User: The target is a RES domain-containing protein from Bacteroidota, and the binder is a nanobody. Here are the two chains.
Target sequence: MVYRLVNAPYREDISGFGAFLFGGRWNSKGVYALYTFEHISLAALEIVVNFDRGLYSLRMNYYLLTIEVPESPGVQVQPAILKDKWVEDMEYTQFMGDQFLLHRSHLMMRVPSAIIPEESDVLLNPQHPDFKKVKITASRPYGLDNRYLDSGL
Starting binder sequence: QVQLQESGGGLVQAGSSLRLACAATGSTENILLMGWYRQAPGKQRGMVAIIAVNGGTGYADSVKGRFTISRDNAKNTVYLQMNSLKPEDTATYYCHALEAGTGGTPSANNNYWGQGTQVTVSS

The predicted pose of the binder on its target:
Amino acid sequence: MVYRLVNAPYREDISGFGAFLFGGRWNSKGVYALYTFEHISLAALEIVVNFDRGLYSLRMNYYLLTIEVPESPGVQVQPAILKDKWVEDMEYTQFMGDQFLLHRSHLMMRVPSAIIPEESDVLLNPQHPDFKKVKITASRPYGLDNRYLDSGL
Amino acid sequence: QVQLQESGGGLVQAGSSLRLACAATGSTENILLMGWYRQAPGKQRGMVAIIAVNGGTGYADSVKGRFTISRDNAKNTVYLQMNSLKPEDTATYYCHALEAGTGGTPSANNNYWGQGTQVTVSS
């Protein structure tokens, strides 16, 4: 099982179209990718850490997706094979992810989290033949804004 | 299984050139990336250059403009042309291949390493 936090309008969308339109850390614009996480807490943390630009109201409308991924060949990207300071080099990480996504030989690529390097983000390839077996098994509202968004003491 | 064999290392003077080769054998059809990494004594292994199946390349900042990675798909061989060598390029150079995992486990070992070839650059 892997997990994804999305805004309410996209609570049933696993197409990777958002990443196709805007790009992500591990994909260039025009490349489909579905970003998931191995832990719910990691998914929440990555939203909170990256949400410092005035998107506060959108966090109140998050849905937690639980996604079932079929057994399929995968790729593990170890920290040791990444260039120094890879977190700061988006062109590099997009190059790495595009090789996996455009090659289409593998459904899943596990990459180090930019925030907790000992944990993994899980990229799914919507263009892989086995992606048709990827399905949402649960979708529920998730209250993100009431936990750690107010740092007032 | 993928087996990687490096060659072309040696002792050279600063400003010289060397060409490293890495031949891949075994089950090579699922290789996504190949690359060169280096480790000097007392340092961590670091990325030098990588090449994708489609020919795209990436380089460490310290070698851009001096090193060129290339691939001969017919021979399953990747080359590193190292020009304008400096003493700080002295290291053991390792070939790496990133391959798909096997079977039903998503975490299968998909990283293969050569045994390394020594490059020593004297001033």
How does the starting design sit on the target?

Advisor: Not in any way that can be relied on. The prediction gives no dependable placement, so none of its contacts are worth reading. Residue numbers simply count along each chain, and do not follow an antibody numbering scheme. Everything here, poses and effects on binding alike, comes from a structure prediction model; nobody has measured binding.

User: Start with L33F, in CDR1. L33 has no readable contacts, since the starting pose is unreliable. Is the L33F variant worse at binding the target than the starting design?

Advisor: No, it is predicted to be better, and it becomes the current lead. F33 now lies against the target's F95, M96 and Q99, which sit on a helix. A likely reason is that a flat aromatic ring suits this largely greasy patch better than leucine's branched chain.

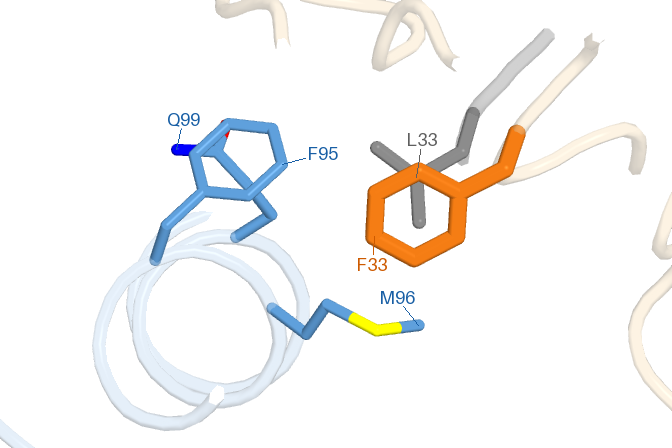
L33F in close-up, with the old side chain gray, the new one orange and the target's F95, M96 and Q99 blue. Each close-up shows one of several predicted models, with close polar atoms joined by dashes; the description keeps to bonds found in a majority of the models.

User: Next is G101P, in CDR3. In the current lead, G101 pairs backbone to backbone with the target's G74 through a hydrogen bond. G101P: keep or toss, binding-wise?

Advisor: Toss; predicted binding worsens, so the lead stays as it is. The link to G74 disappears. P101 makes a backbone hydrogen bond to the target's H106 instead, and the binder's L32 settles against H103. Proline stiffens the chain and limits its backbone hydrogen bonding, which probably makes it a poor stand-in for glycine here.

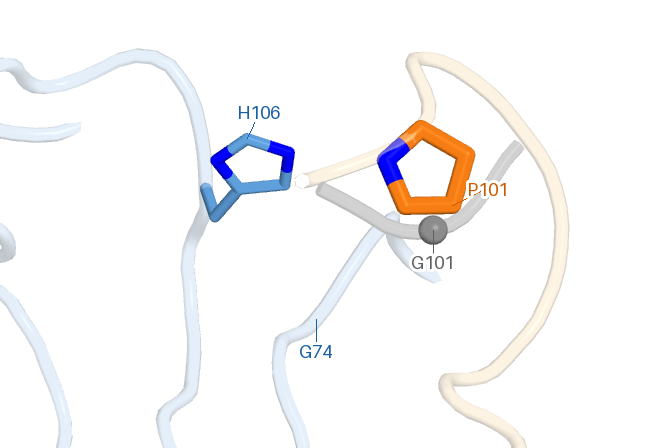
G101P beside the target's G74 and H106, with the old binder laid onto the new pose.

User: Now G104I, further along CDR3. G104 only grazes the target's E71 and S72. Assuming the G104I variant were built, would it beat the current lead at binding the target?

Advisor: Probably not; the prediction has them about even, and the lead is unchanged. I104 still only brushes S72. Isoleucine brings a larger greasy side chain, but it seems to find no greasy partner at this spot.

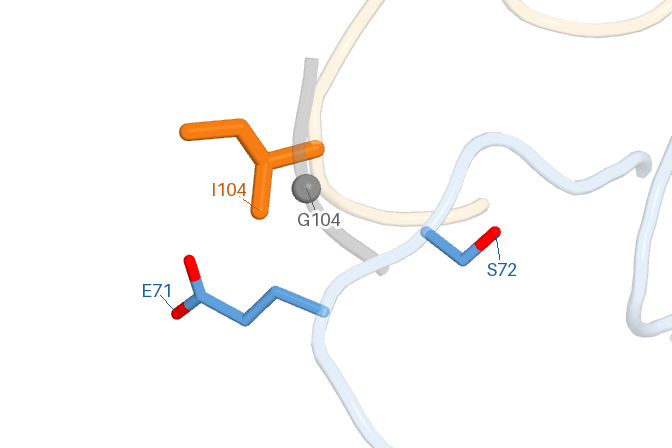
G104I beside the target's E71 and S72.

User: Consider A52S, in CDR2. A52 rests against the target's Q99. Describe the binding consequence of the A52S variant.

Advisor: None, or close to it, as predicted. The lead keeps A52. S52 stays against Q99 and adds a hydrogen bond to it. That bond may bring little net gain because both polar groups could otherwise bond to water.

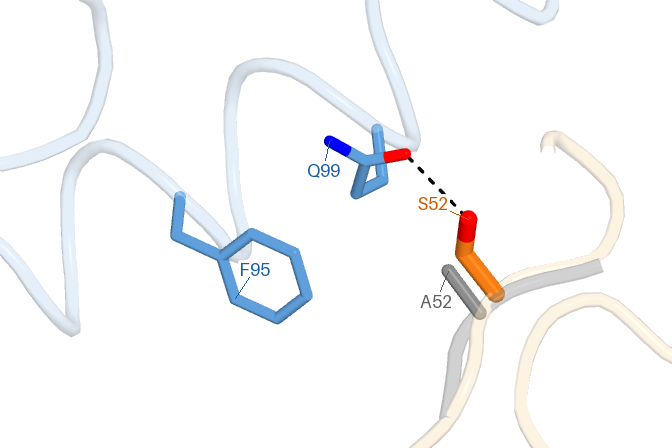
A52S beside the target's F95 and Q99.

User: The next variant carries three mutations: F33S in CDR1, with T105F and N110L in CDR3. F33 covers F95, M96 and Q99 on the target, while T105 and N110 have no steady contact. I would be grateful to learn whether this variant is expected to keep, gain or lose binding to the target.

Advisor: Likely to lose binding, and by a large margin. The lead stays. The model can no longer place the complex reliably, so there are no new contacts to interpret. Swapping a greasy ring for small, polar serine at 33 is a plausible cause, but the three mutations came together and the blame can't be divided.

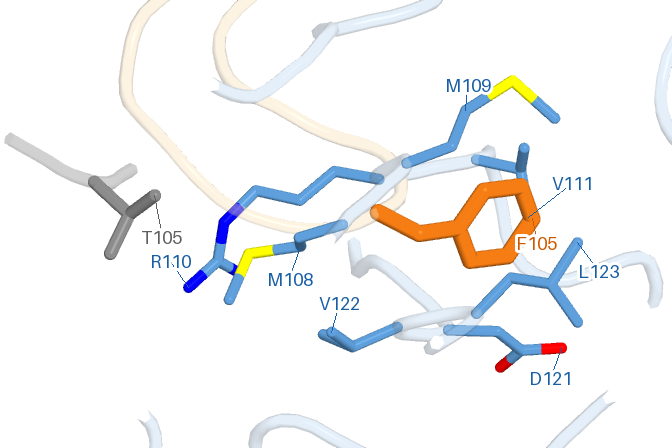
T105F near the target's M108, M109 and R110, with the variant laid onto the earlier design's pose.

User: Take a pair: N54L in CDR2 with A108L in CDR3. N54 hydrogen-bonds to the target's Q99, and A108 has no steady contact. Is binding better after N54L and A108L, or not?

Advisor: Better, yes, and by a wide margin in the prediction. Both mutations are carried forward. L54 gives up the hydrogen bond but lies against Q99, L102 and H103, while L108 still has no steady contact. Elsewhere, the binder's P106 comes away from the target's R110. Leucine's greasy surface probably suits the neighborhood of L102, though the pair was not split, so A108L may contribute too.

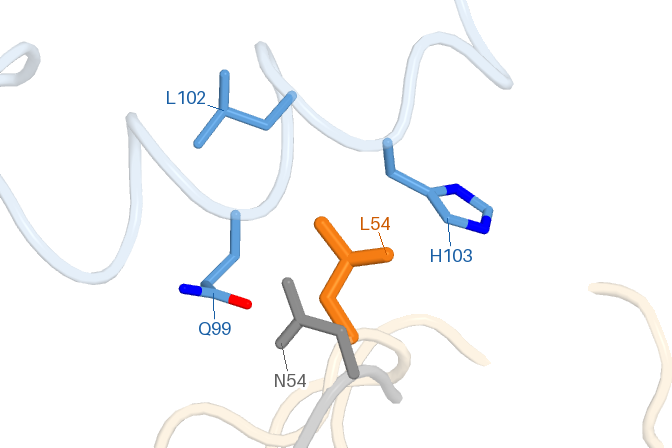
N54L beside the target's Q99, L102 and H103.

User: On to N111K, near the end of CDR3. N111 lightly touches the target's Q78 and I81. Is the N111K variant worse at binding the target than the current lead?

Advisor: Yes, it is predicted to be far worse, and the lead keeps N111. K111 loses those light touches. Other CDR3 and CDR1 contacts appear: L32 against H106, P106 against G74, and a backbone pairing between G104 and S72. They evidently don't compensate. Lysine's length and positive charge may be hard to fit beside greasy I81.

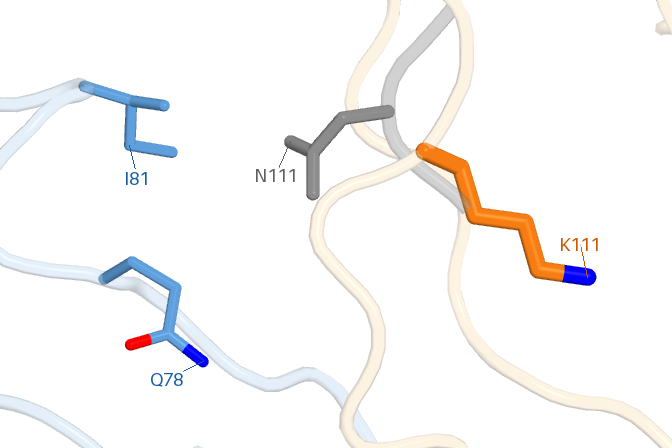
N111K beside the target's Q78 and I81.

User: Another triple, all in CDR3: L98V, G101R and T105V. L98 lies against V75 and I81 on the target, G101 pairs with the backbone of G74, and T105 has no steady contact. These three: keep or toss, binding-wise?

Advisor: Toss; binding is predicted to worsen sharply, so the lead is unchanged. V98 merely skims V75 and I81, R101 retains the backbone pairing with G74, and V105 just reaches E71. The shorter valine filling less of the greasy spot at 98 is one possible reason, but this combination can't isolate it.

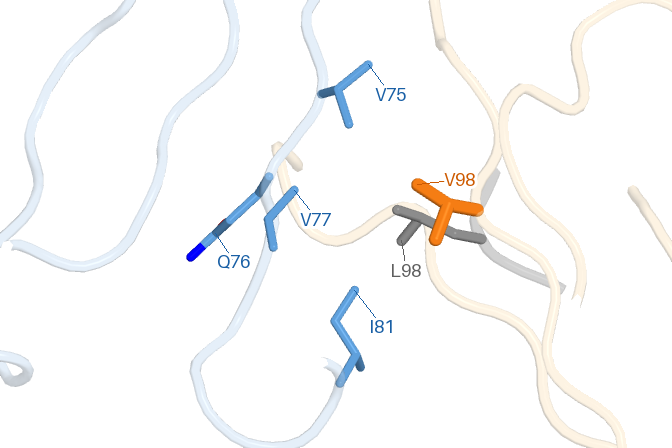
L98V beside the target's V75, Q76, V77 and I81.

User: Next come G56Y in CDR2 and H96G and G103M in CDR3, together. G56 grazes F95 and Q99, H96 sits against I81, and G103 grazes P73, all on the target. Assuming this variant were built, would it beat the current lead at binding the target?

Advisor: Probably not; it is expected to fall far short, and the lead stays. The predicted placement becomes unreliable, leaving no contacts to compare. The variant adds two bulky side chains where glycines sat and removes the one at 96. Any of these changes could be responsible.

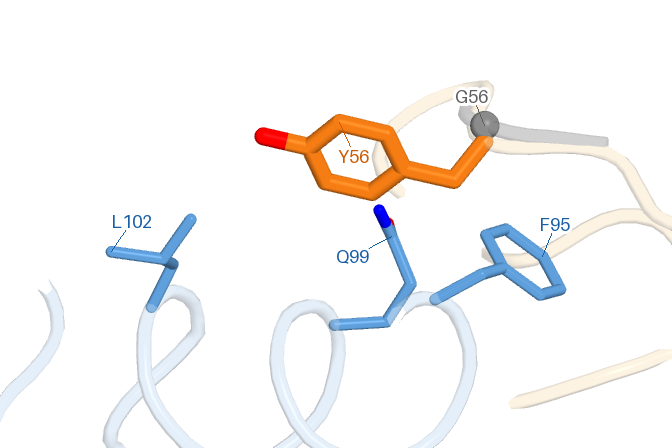
G56Y near the target's F95, Q99 and L102, with the variant laid onto the earlier design's pose.

User: Now G58F in CDR2, with G103S and G104A in CDR3. G58 only brushes the target's F95, G103 brushes P73, and G104 brushes E71. Describe the binding consequence of this variant.

Advisor: Improvement, as predicted; all three mutations join the lead. F58 lies against E91, Y92 and F95, S103 still skims P73, and A104 has no steady contact. L54 also gains a backbone hydrogen bond to Q99. There are costs: M47 leaves Y92, I50 leaves M96, and D61 loses its salt bridge with K83. An aromatic ring meeting the rings of Y92 and F95 is the likeliest benefit, but the other two mutations can't be ruled out.

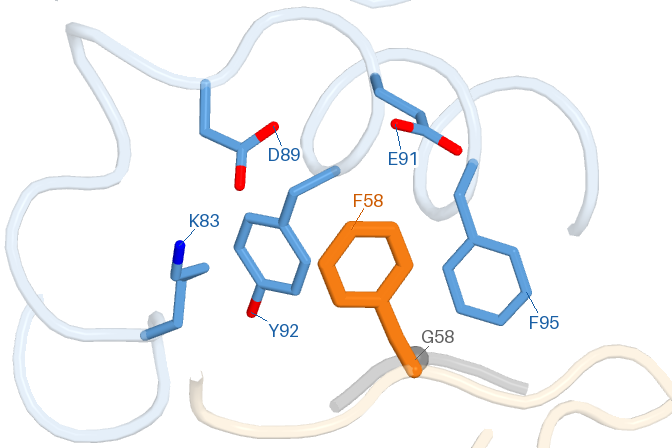
G58F beside the target's K83, D89, E91, Y92 and F95.

User: Turn to A100G, in CDR3. A100 rests against the target's H106. I would be grateful to learn whether the A100G variant is expected to keep, gain or lose binding to the target.

Advisor: Likely to gain binding, according to the prediction, so G100 enters the current lead. Yet G100 only lightly touches G74, V75 and H106, so the contacts don't explain the gain. Glycine's extra flexibility might let the loop settle better, but that is a guess.

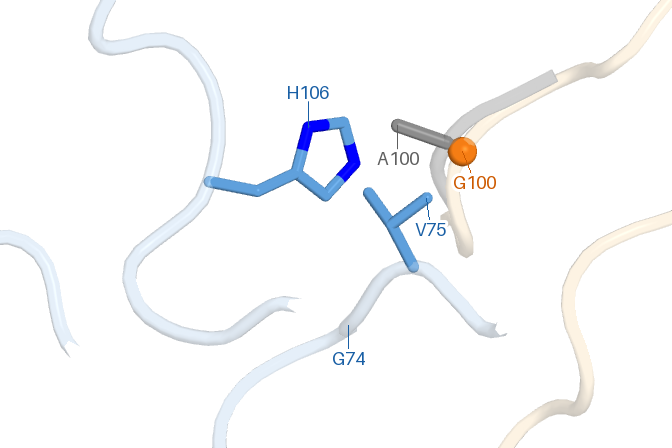
A100G beside the target's G74, V75 and H106.

User: Back to CDR1 with F33M. In the current lead, F33 lies against the target's M96 and Q99. Is binding better after F33M, or not?

Advisor: Not; it is predicted to be worse, and F33 stays. M33 reaches the same two residues, but the surroundings shift. L54 loses both its backbone hydrogen bond to Q99 and its packing there, and A52 leaves F95. L32 gains H103 and L98 gains I81. Methionine is greasy but has no ring, and its floppier chain may hold this area less firmly.

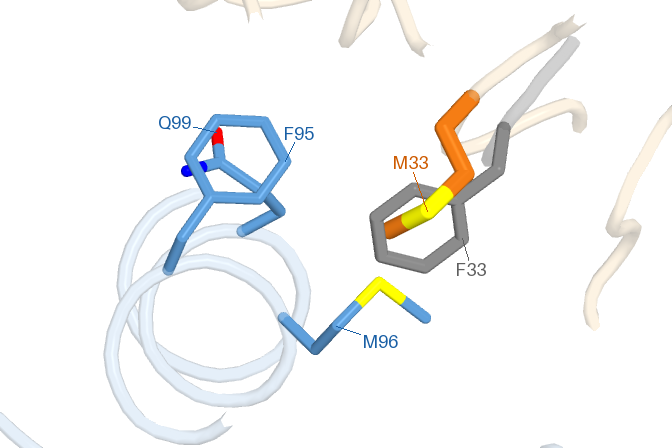
F33M beside the target's F95, M96 and Q99.

User: Then A104T, in CDR3. A104 has no steady contact with the target. Is the A104T variant worse at binding the target than the current lead?

Advisor: No, it is predicted to be about equivalent, and the lead keeps A104. The contacts change a good deal, though. T104 hydrogen-bonds to E71, pairs with the backbone of S72, makes a backbone hydrogen bond to R110, and rests against S72 and the target's M108. S103 bonds to E71 and G74, and L32 meets H106. Such polar contacts may largely replace bonds to water, leaving little net benefit.

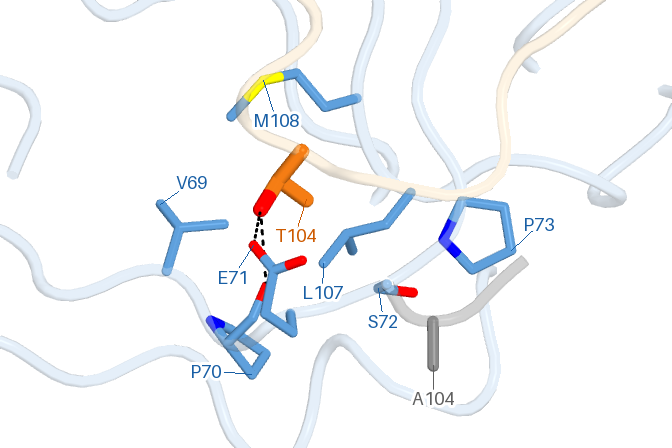
A104T near the target's E71, S72 and M108, with the old binder laid onto the new pose.

User: Try N111D, in CDR3. N111 still lightly touches Q78 and I81 on the target. N111D: keep or toss, binding-wise?

Advisor: Either. Predicted binding is essentially unaffected, and the lead retains N111. D111 makes the same light touches. Aspartate is almost the same size as asparagine, which probably lets it fit in the same way despite its negative charge.

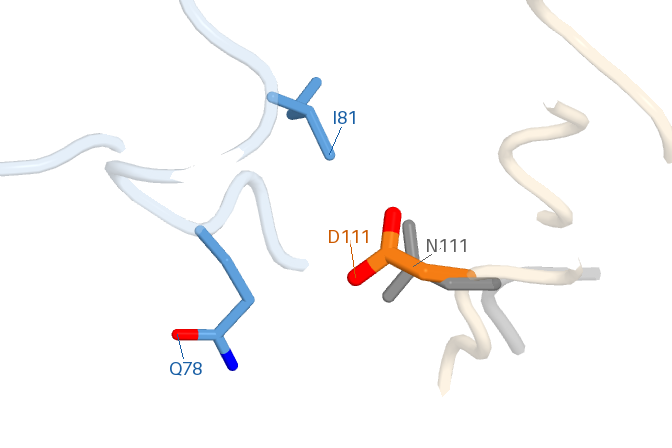
N111D beside the target's Q78 and I81.

User: Three at once again: A52H in CDR2, with G100T and N111Y in CDR3. A52 lies against the target's F95 and Q99, G100 skims G74, V75 and H106, and N111 skims Q78 and I81. Assuming this variant were built, would it beat the current lead at binding the target?

Advisor: Probably not; it is predicted to fall far short, and the lead stands. The model finds no trustworthy placement. All three side chains grow, so crowding is a reasonable suspicion, but nothing shows which one matters most.

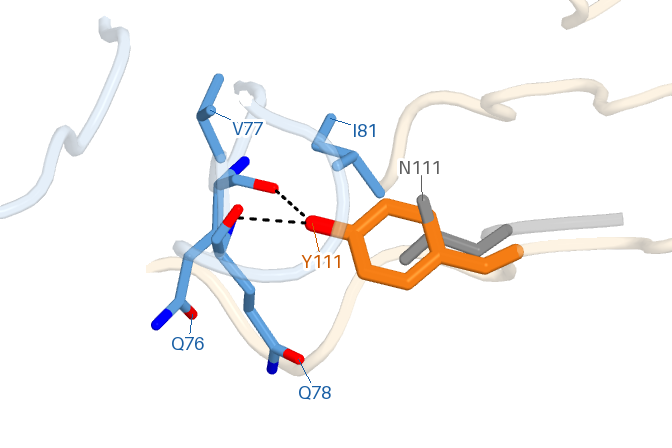
N111Y beside the target's Q76, V77, Q78 and I81.

User: Next, L98G, in CDR3. L98 now makes only light contact with the target's V75, Q76, V77 and I81. Describe the binding consequence of the L98G variant.

Advisor: Decline, in the prediction, so L98 remains. G98 has no steady contact with the target. L54 loses its backbone bond to Q99 and its packing there, and A52 leaves F95, while L32 gains H106 and M47 gains Y92. Removing leucine's greasy side chain probably gives up useful cover over V75, V77 and I81.

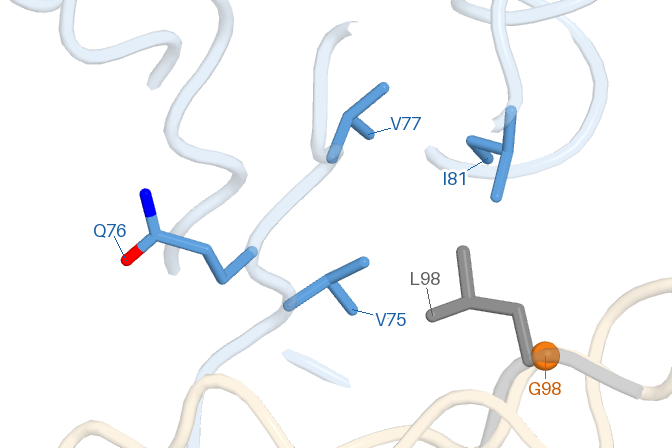
L98G beside the target's V75, Q76, V77 and I81.

User: Now G101D, in CDR3. G101 pairs with the backbone of the target's G74 and makes a backbone hydrogen bond to H106. I would be grateful to learn whether the G101D variant is expected to keep, gain or lose binding to the target.

Advisor: Likely to keep it, at about the same predicted level; the lead is unchanged. D101 preserves both backbone links and also rests against P73 and G74. A104 moves against E71 and S72. Keeping the backbone links probably matters more here than the added side chain.

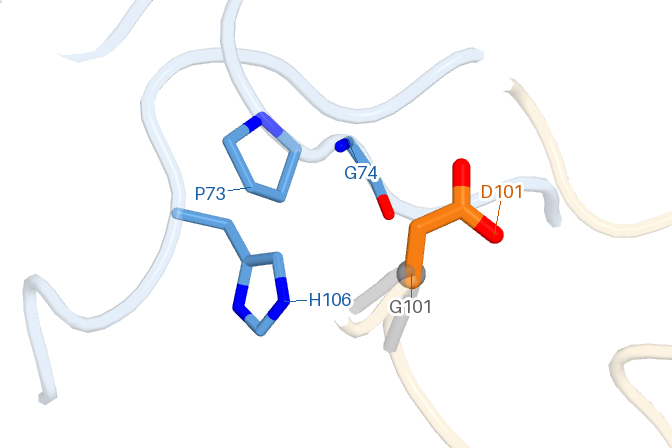
G101D beside the target's P73, G74 and H106.

User: Consider T102S and N109Q together, both in CDR3. T102 skims the target's P73, while N109 lies against Q76 and its side chain hydrogen-bonds to that residue's backbone. Is binding better after T102S and N109Q, or not?

Advisor: Not better; predicted binding is about unchanged, and the lead keeps T102 and N109. S102 still skims P73, but Q109 has no steady contact. The contacts alone don't explain why losing the hydrogen bond to Q76 carries no visible penalty.

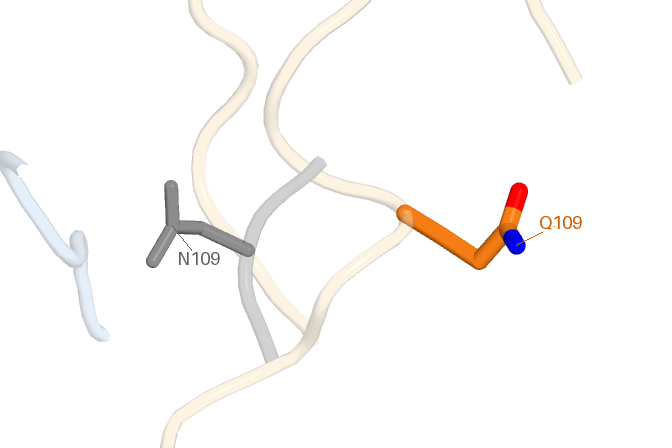
N109Q, with the old binder laid onto the new pose and no target residue close enough to be drawn.

User: Which design comes out best overall?

Advisor: The lead established by A100G. It carries L33F, N54L, G58F, A100G, G103S, G104A and A108L, and it is predicted to bind far better than the starting design, with a confidently modelled interface.
Final binder sequence: QVQLQESGGGLVQAGSSLRLACAATGSTENILFMGWYRQAPGKQRGMVAIIAVLGGTFYADSVKGRFTISRDNAKNTVYLQMNSLKPEDTATYYCHALEGGTSATPSLNNNYWGQGTQVTVSS

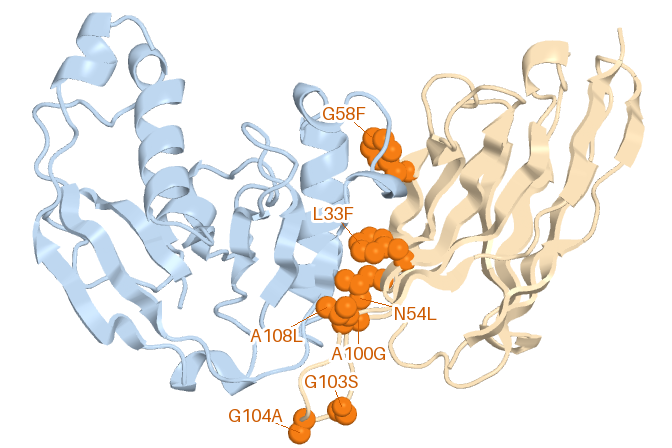
The whole final complex, with the target pale blue, the binder pale orange and the side chains that differ from the start shown as orange spheres.

User: So what does this target want from a binder?

Advisor: The predictions favor greasy side chains from CDR1 and CDR2 over the target's helices. Position 33 wants an aromatic: phenylalanine outranks both leucine and methionine. Leucine at 54 suits Q99, L102 and H103, and phenylalanine at 58 suits E91, Y92 and F95, although each arrived with other mutations. Position 52 tolerates alanine or serine; histidine appears only in a losing triple.

In CDR3, leucine at 98 is worth keeping near V75 and I81, since glycine is worse and valine appears only in a losing combination. Position 101 should preserve the backbone link to G74: glycine and aspartate do, while proline loses it and is predicted to bind worse. That link isn't sufficient, because the losing triple with arginine keeps it. Glycine is favored over alanine at 100. At 111, asparagine or aspartate is suitable, lysine is best avoided, and tyrosine is suspect.

Some contacts deserve less faith. Extra polar contacts around E71 and S72 bring no predicted gain, and the N109 bond to Q76 appears dispensable, at least alongside T102S. Y37, which bonds to the backbone of I81, was never varied, so its importance remains open.